# Designing a minibinder against GDP-mannose pyrophosphatase

The target was a bacterial GDP-mannose pyrophosphatase.

Target sequence: MNNPWKQKNSKVVYENPWLSVREDAVVRPDGSDGIYGVVSMKVSGGYIVALNEDGQVPLVKLFRYPTQDATWEFPSGGVDKNDPEAGVKTELVEETGFAANRWVRIGGFYSMAGVGDEFVHVFLARELSDVGNDKQSNEGITEVHWVNFEDVAVMIRNGEFLDGPSIAAYFLAKDYLQNEA

Starting binder sequence: MTPQEIQETKERLQGAIDIFRVAVKRKNELERKMQAGEASDGEMQEYKEVKQKRDDAVEPIDENEGLLRRAQ

Modelled complex:
């Protein structure tokens, strides 16, 4: 497929250890000149739906600085673009204190394609084992709750999930589990 | 597994968990310094190393938990 955009030049206008922002001078698909600001993430996102034998999943309530709000999320974190499975295994232990013996990647998506290039991987984790919580494991996590997997759909419908990747992770897992037979 | 093998597996598991916890604690301390703009070049390098130590501990955690789960 041909790219209908042309990049004329590019300048990084901000950078920190986690992301950069560039401003590109472009020719838009209609032939007009323009600018495009692009957020580049240094890592991919990794989200984990961790399902125990009682049909429950751990959720974290996480205060997000950019939105100044706390919302329910599935456990997640930044993962190496070349090995997202190793990364999510680490994040599950760090955020919940659980390890898992059965992993499958159930999907992926661009989280903010009009603004940035972040790709998010979603994993289903099963056969969980409690290896212990670290009370100092994460900034921003205010609480961890185990809820029935089916109740998450109700929480989403009631507006208790405002994190898009978590909503996507839920429905990817639901679809996967319904079609696994 | 014999009772001795089970005990050795539990000890390896706990050792890996301890390594993970220490690495996470130091990682979080370094992140706070980095977010405040107070991390030295040496601390930026230590941050990369401590994340690797944390990540390396996960495989032994998974392996030894798997062995104990199968021994039940």
């Amino acid at each position: 497929m041909n790219n209908p955009w042309k990049q004329k030049n590019s300048k990084v206008v901000y950078e920190n250890p986690w992301l950069s922002v560039r401003e590109d001078a472009v020719v838009r698909p209609d032939g007009s000149d323009g600018i495009y600001g692009v957020v580049s993430m240094k890592v991919s996102g990794g989200y984990i739906v961790a399902l125990n034998e009682d049909g429950q999943v751990p959720l974290v309530k996480l205060f997000r600085y950019p939105t100044q709000d706390a919302t329910w999320e599935f456990p997640s974190g930044g993962v190496d673009k070349n090995d997202p499975e190793a990364g999510v295994k680490t994040e599950l232990v760090e955020e919940t204190g659980f390890a898992a013996n059965r992993w499958v990647r159930i999907g992926g998506f661009y989280s903010m394609a009009g603004v940035g290039d972040e790709f998010v991987h979603v994993f289903l984790a099963r056969e969980l084992s409690d290896v212990g919580n670290d009370k100092q494991s994460n900034e921003g996590i205010t609480e961890v709750h185990w809820v029935n997997f089916e109740d998450v759909a109700v929480m989403i419908r009631n507006g208790e999930f405002l994190d898009g990747p978590s909503i996507a992770a839920y429905f990817l897992a639901k679809d996967y589990l319904q079609n696994e037979a | 597994m014999t009772p001795q093998e089970i005990q050795e597996t539990k000890e390896r598991l706990q050792g890996a968990i301890d390594i993970f916890r220490v690495a996470v604690k130091r990682k979080n301390e370094l992140e706070r310094k980095m977010q405040a703009g107070e991390a030295s070049d040496g601390e930026m390098q230590e941050y990369k190393e401590v994340k690797q130590k944390r990540d390396d501990a996960v495989e032994p955690i998974d392996e030894n938990e798997g062995l104990l789960r199968r021994a039940q």

Nothing was measured in a laboratory: every structure and every verdict on a substitution came from computational prediction.

## The Asp134 loop and other sites along the binder

The first design changed the binder's arginine 21 to asparagine. Arg21, in helix 1, had rested against Asp134 in a target loop. In a word, the predicted effect was neutral. Asn21 lay against the target's Asn133 instead, while binder Phe20 lost touch with target Thr90 and binder Met34 with target Pro17. A long, positive side chain seemed unnecessary here, and the starting sequence remained the baseline, the best design so far.

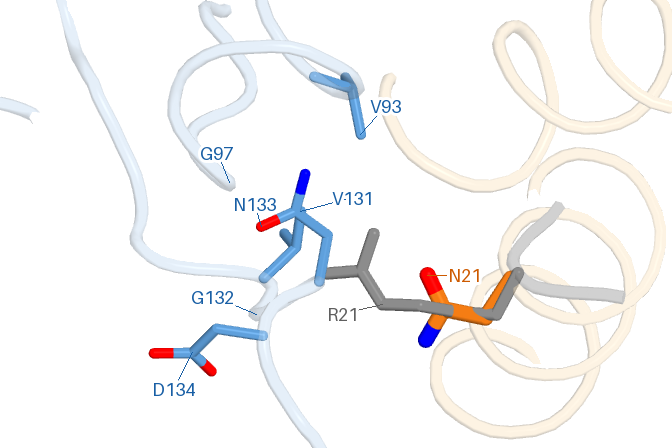
Arginine 21 to asparagine near target Val131, Gly132, Asn133 and Asp134, with the old side chain gray, the new one orange and target residues blue. Each close-up shows one of several predicted models, with close polar atoms joined by dashes; the text counts only contacts that most of the models share.

In helix 2, the next design changed aspartate 62 to asparagine. Asp62 had only grazed the target's Lys89, Ala99, Ala100 and Asn101. This variant showed improved predicted binding and became the baseline. Asn62 grazed the same residues, and the binder's Phe20 lost its contact with target Thr90. The substitution removed a negative charge while preserving size, but the contacts did not explain the gain.

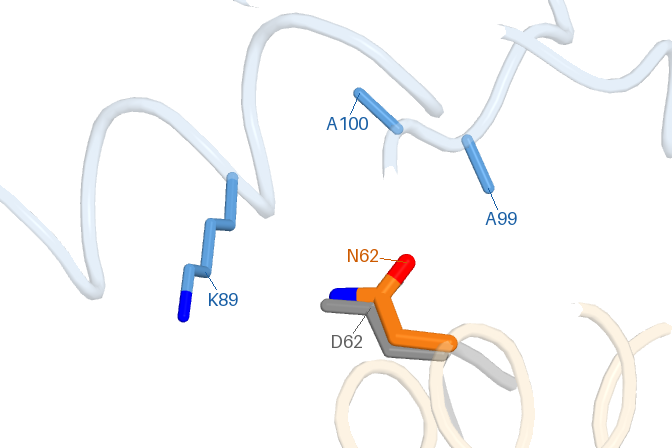
Aspartate 62 to asparagine, with target Lys89, Ala99 and Ala100.

Another design changed arginine 21 to glutamine. In the new baseline, Arg21 only skimmed the target loop from Val131 to Asp134. Relative to that baseline, the variant was predicted to bind about the same, and it was not kept. Gln21 brushed the target's Gly132, Asn133 and Gln136. As with asparagine, there was apparently little to lose at such a loose contact.

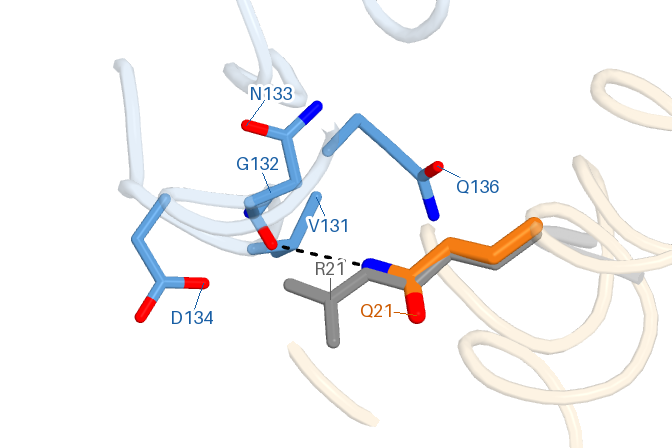
Arginine 21 to glutamine, with target Val131 through Asp134 and Gln136.

One design combined arginine 21 to lysine, asparagine 28 to lysine, arginine 54 to alanine and arginine 69 to valine. On the target, Arg21 had skimmed the Asp134 loop and Asn28 had touched Asn138. Arg54 had leaned on Thr90 and formed a salt bridge with Glu94. Arg69 had a salt bridge with Glu53, a contact with Glu127 and a hydrogen bond to the Leu128 backbone.

The one-word prediction was worse, so the set was dropped. Lys21 stayed loosely engaged and Lys28 met the target's Glu94, but Ala54 and Val69 hardly reached the target. Losing the arginine salt bridges was a plausible cause, although no single substitution could be blamed.

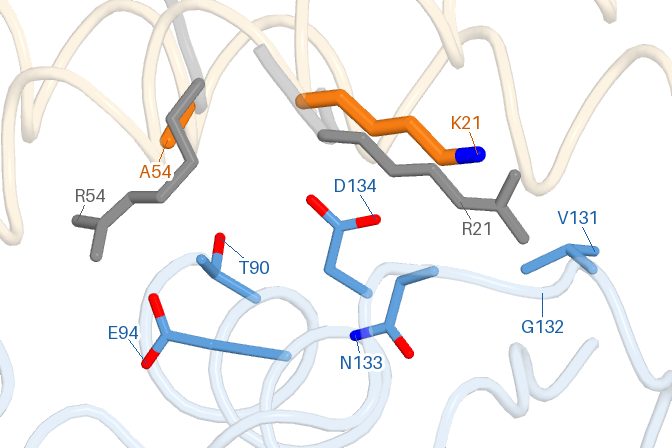
Arginine 21 to lysine and arginine 54 to alanine, with target Thr90, Glu94 and Val131 through Asp134.

Next came lysine 25 to arginine, at a helix 1 position that had no lasting contact with the target. The variant showed unchanged binding in the prediction and was set aside. Arg25 just reached the target's Asp134, probably too lightly for their opposite charges to matter.

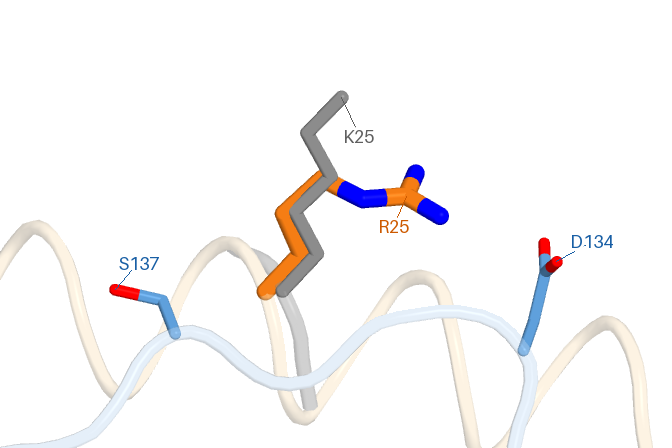
Lysine 25 to arginine, with target Asp134 and Ser137.

## The strands bearing Asn101 and Ser129

Late in helix 2, a design changed glutamate 65 to proline. Glu65 had hydrogen bonded to the target's Ser129 and lain against Ser129 and Val131. Relative to the baseline, the proline variant was expected to bind worse, and it was discarded. Pro65 sat against the target's Ala99 and Asn101, while binder Arg69 lost its hold on target Glu127 and Leu128. Proline lacks the backbone NH used in helical hydrogen bonding, so it may have distorted this end of the helix. New contacts from helix 1 to the target's Gln136 evidently did not compensate.

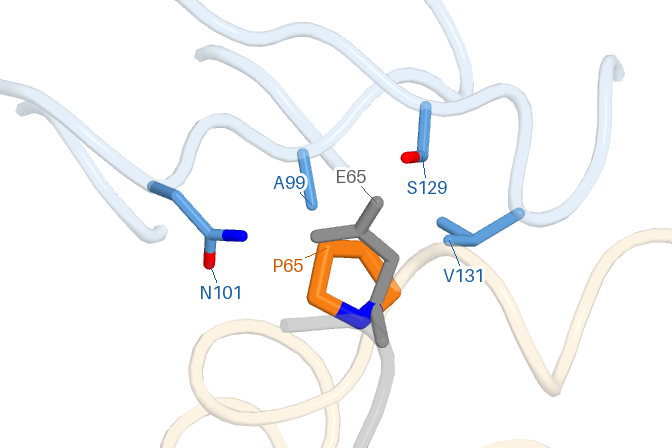
Glutamate 65 to proline, with target Ala99, Asn101, Ser129 and Val131.

The following design changed glutamate 65 to threonine, again replacing the side chain that touched target Ser129 and Val131. Summed up briefly, the prediction was far better, and this became the baseline. Thr65 stayed against Ser129 and hydrogen bonded to the target's Asn101, which also gained a backbone hydrogen bond with binder Asn62. A short side chain with a hydroxyl probably let the helix settle against these strands, offering a polar partner that proline could not.

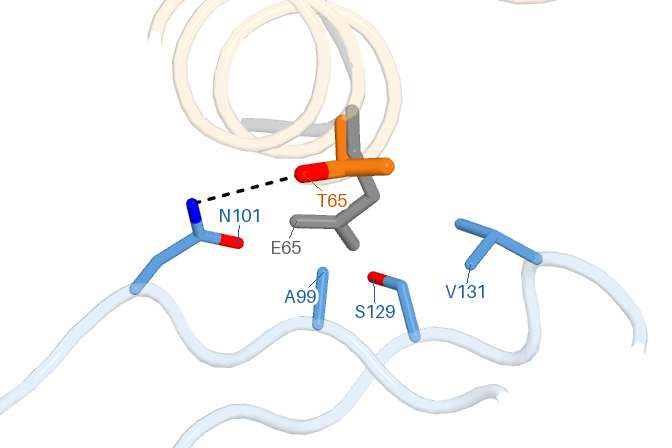
Glutamate 65 to threonine, with target Ala99, Asn101, Ser129 and Val131.

## The Thr90 helix and the flanking loops

In the middle of helix 2, aspartate 55 to asparagine altered a residue that had hydrogen bonded to the target's Thr90. This variant showed essentially unchanged predicted binding, and the baseline stood. Asn55 only brushed Thr90, which suggested that the original hydrogen bond contributed little.

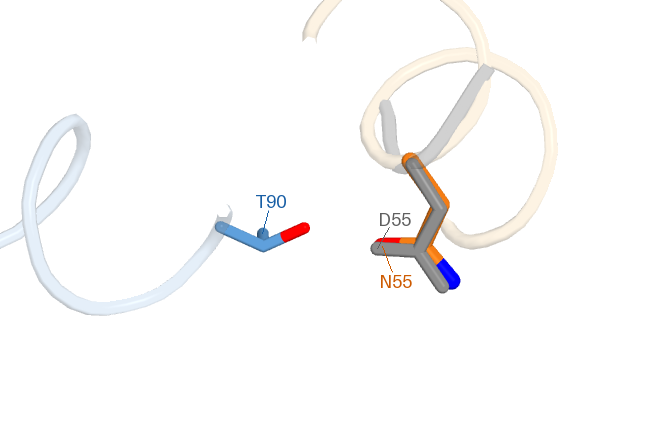
Aspartate 55 to asparagine, with target Thr90.

The next design changed arginine 69 to tyrosine. Arg69 had engaged the target's Glu53, Glu127 and Leu128 backbone. Against the baseline, the variant was predicted to bind worse, so arginine stayed. Tyr69 still touched Glu127 and hydrogen bonded to Glu53, but the salt bridge and the Leu128 bond were gone. The backbone hydrogen bond with target Asn101 also shifted from binder Asn62 to Gly66. A neutral ring was probably a poor replacement for a positive charge beside these glutamates.

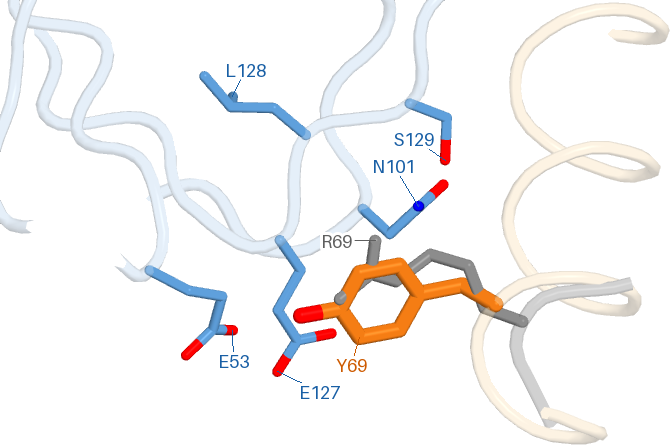
Arginine 69 to tyrosine, with target Glu53, Asn101, Glu127, Leu128 and Ser129.

Another design joined phenylalanine 20 to alanine, valine 24 to threonine, arginine 54 to glutamate and arginine 69 to phenylalanine. On the target helix, Phe20 had covered Val93 and Glu94, Val24 had touched Glu94, and Arg54 had engaged Thr90 and Glu94. Arg69 had held its site by Glu53.

The short verdict from the prediction was far worse, and the set was dropped. The binder could no longer be placed reliably, so no new contacts could be read. Removing nonpolar surface, putting a negative charge near Glu94 and taking a positive one from beside Glu53 could each have contributed.

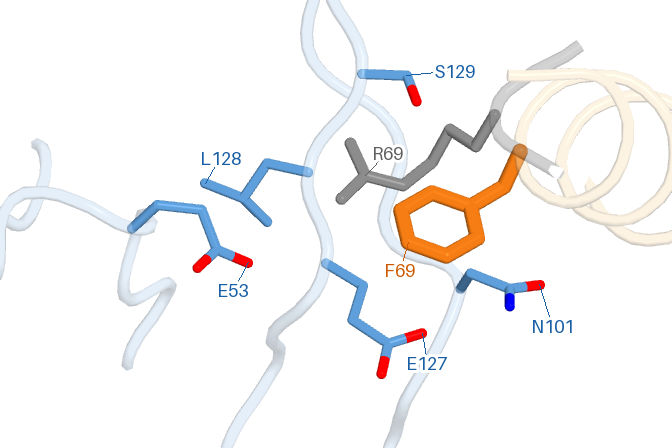
Arginine 69 to phenylalanine, with target Glu53, Asn101, Glu127, Leu128 and Ser129.

In helix 1, glutamate 31 to tyrosine replaced a residue that had not consistently touched the target. The variant showed no real change in computed binding and was not retained. Tyr31 lay against the target's Trp18, but this added aromatic contact apparently counted for little.

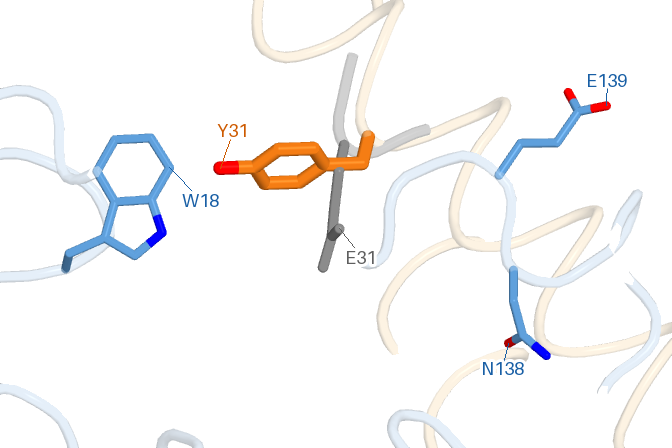
Glutamate 31 to tyrosine, with target Trp18, Asn138 and Glu139.

Valine 58 to alanine shortened a helix 2 side chain that had nestled against the target's Lys89 and Thr90. Relative to the baseline, it was expected to bind worse, and valine was kept. Ala58 reached only Thr90. Binder Phe20 regained its Thr90 contact and Arg54 added a salt bridge with target Glu91, yet valine's branched carbons seemed to fill space that alanine could not.

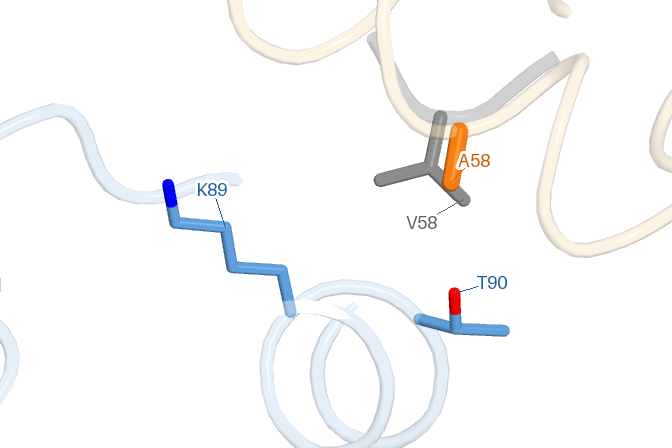
Valine 58 to alanine, with target Lys89 and Thr90.

## The Tyr14 strand, Gly78 and their surroundings

A further design combined alanine 23 to leucine, glycine 37 to arginine, lysine 51 to arginine and aspartate 55 to asparagine. Ala23 in helix 1, Gly37 in the connecting loop and Lys51 in helix 2 had made no persistent target contacts, while Asp55 had hydrogen bonded to the target's Thr90. In a word, the prediction was better, and all four substitutions entered the baseline.

Leu23 stayed clear of the target. Arg37 hydrogen bonded to the target's Tyr14 and the Glu15 backbone, and Arg51 to the Gly78 backbone. Asn55 bonded to Thr90 and touched Ala86. Binder Met34 and Met44 also gained contacts with target Trp18 and Pro17, respectively. Arginine's reach and hydrogen bond donors may have extended the interface, especially as Asn55 alone had been neutral, but neither arginine was tested separately.

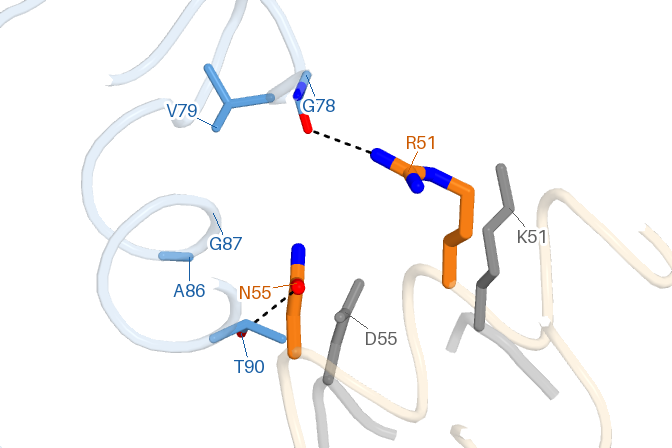
Aspartate 55 to asparagine and lysine 51 to arginine, with target Gly78, Val79, Ala86, Gly87 and Thr90.

The next design changed arginine 32 to tyrosine in helix 1, where Arg32 had hydrogen bonded to the target's Asn138. The variant showed unchanged predicted binding and was passed over. Tyr32 lay against the target's Glu139 and hydrogen bonded to it, while binder Arg37 lost its bond to the Glu15 backbone. The exchange appeared to be roughly even.

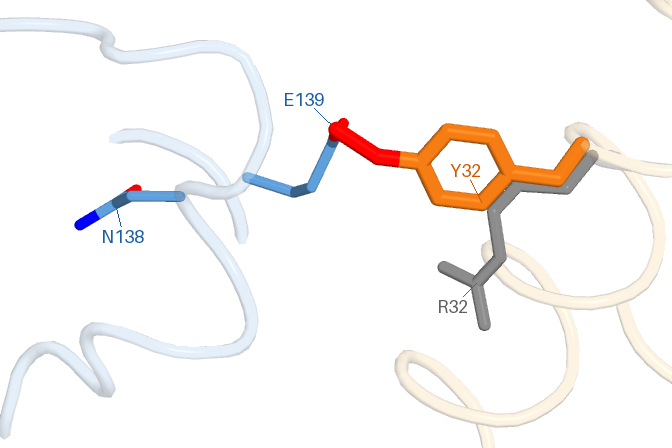
Arginine 32 to tyrosine, with target Asn138 and Glu139.

## The acidic patch at Glu91 and Glu94

Arginine 54 to tyrosine replaced a residue that now rested on the target's Thr90 and formed salt bridges with Glu91 and Glu94. Compared with the baseline, this design was predicted to bind worse and was dropped. Tyr54 touched Thr90 and hydrogen bonded to Glu94, but the salt bridges disappeared. So did binder Arg21's contact with Asp134, Arg37's with Glu15 and Asn55's with Ala86. These scattered losses suggested that the rigid ring had nudged the binder out of position.

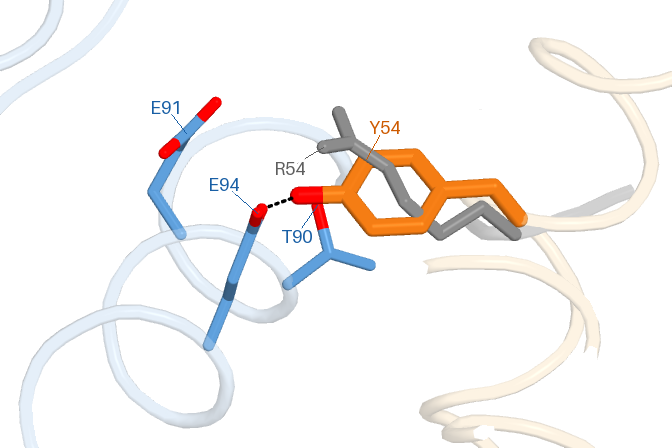
Arginine 54 to tyrosine, with target Thr90, Glu91 and Glu94.

Arginine 54 to methionine replaced the same partner of target Thr90, Glu91 and Glu94. Here the word for the predicted effect was neutral, and the baseline kept arginine. Met54 stayed against Thr90, while binder Arg51 picked up a salt bridge with Glu91. Lost charge alone therefore seemed insufficient to explain the tyrosine result. A flexible chain probably fitted better than a ring, and Arg51 may have compensated.

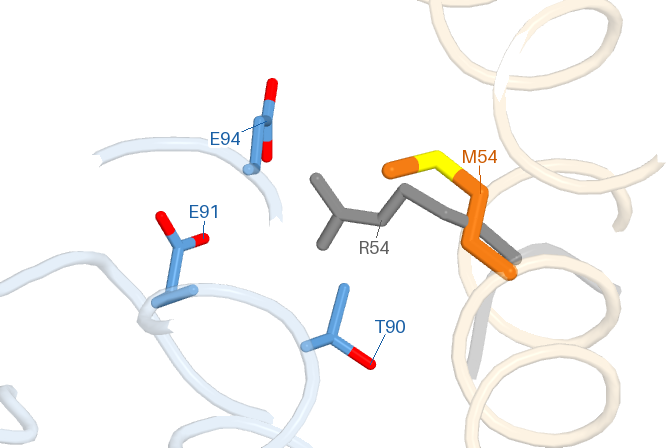
Arginine 54 to methionine, with target Thr90, Glu91 and Glu94.

## The contacts at Asn138 and Pro17

Another design changed arginine 32 to methionine, replacing the hydrogen bond partner of the target's Asn138. This variant showed about the same modelled binding and was not adopted. Met32 found no stable partner, and binder Arg21 lost touch with target Asp134. Together with the tyrosine result, this suggested that the Asn138 bond was dispensable.

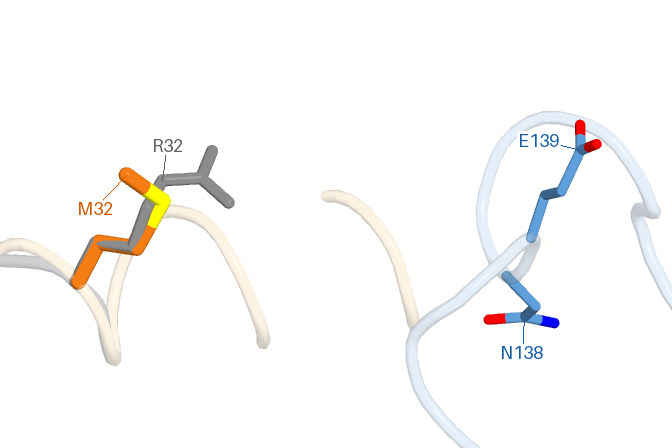
Arginine 32 to methionine, with target Asn138 and Glu139.

In helix 2, methionine 44 to asparagine replaced a side chain that had leaned on the target's Pro17. Relative to the baseline, it was expected to bind about the same, so methionine remained. Asn44 no longer held on to the target, implying that this nonpolar contact mattered little.

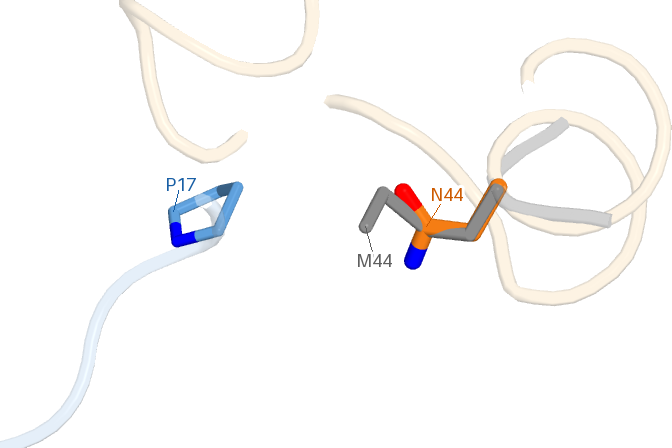
Methionine 44 to asparagine, with target Pro17.

## What the target favored

The best design overall carried Leu23, Arg37, Arg51, Asn55, Asn62 and Thr65. Its interface was confidently modelled, and it was predicted to bind far better than the starting design.

Final binder sequence: MTPQEIQETKERLQGAIDIFRVLVKRKNELERKMQAREASDGEMQEYKEVRQKRNDAVEPINENTGLLRRAQ

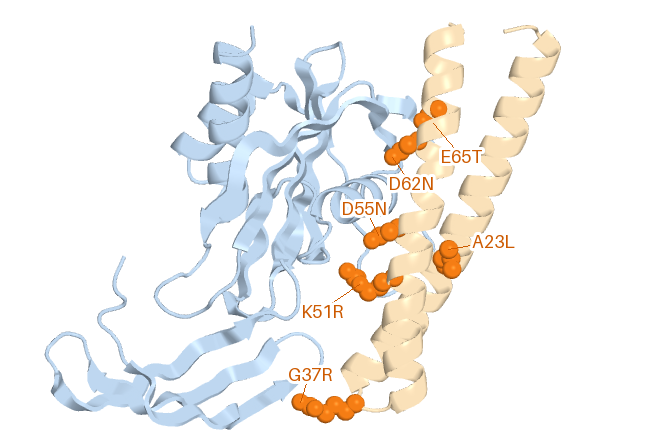
The final complex, with the target pale blue, the binder pale orange and side chains that differ from the start shown as orange spheres.

The predictions favored a small hydroxyl-bearing residue at binder position 65, facing the target's Asn101 and Ser129, and a neutral amide over an acid at 62. They also favored arginine at 69 beside the target's Glu53, Glu127 and Leu128.

Against the target helix from Lys89 to Glu94, valine was preferred to alanine at binder position 58, and position 54 accepted a long, flexible arginine or methionine. Binder Phe20, Val24 and Lys27 also lined this helix, although none was tested alone. Arginines at 37 and 51, reaching the target's Tyr14, Glu15 and Gly78, were favored as part of a combined design. Binder positions 21, 25, 31, 32, 44 and 55 tolerated the single substitutions tried.

The predictions argued against proline at 65, tyrosine at 54 or 69, shrinking Val58, and removing both Arg54 and Arg69 alongside substitutions in helix 1.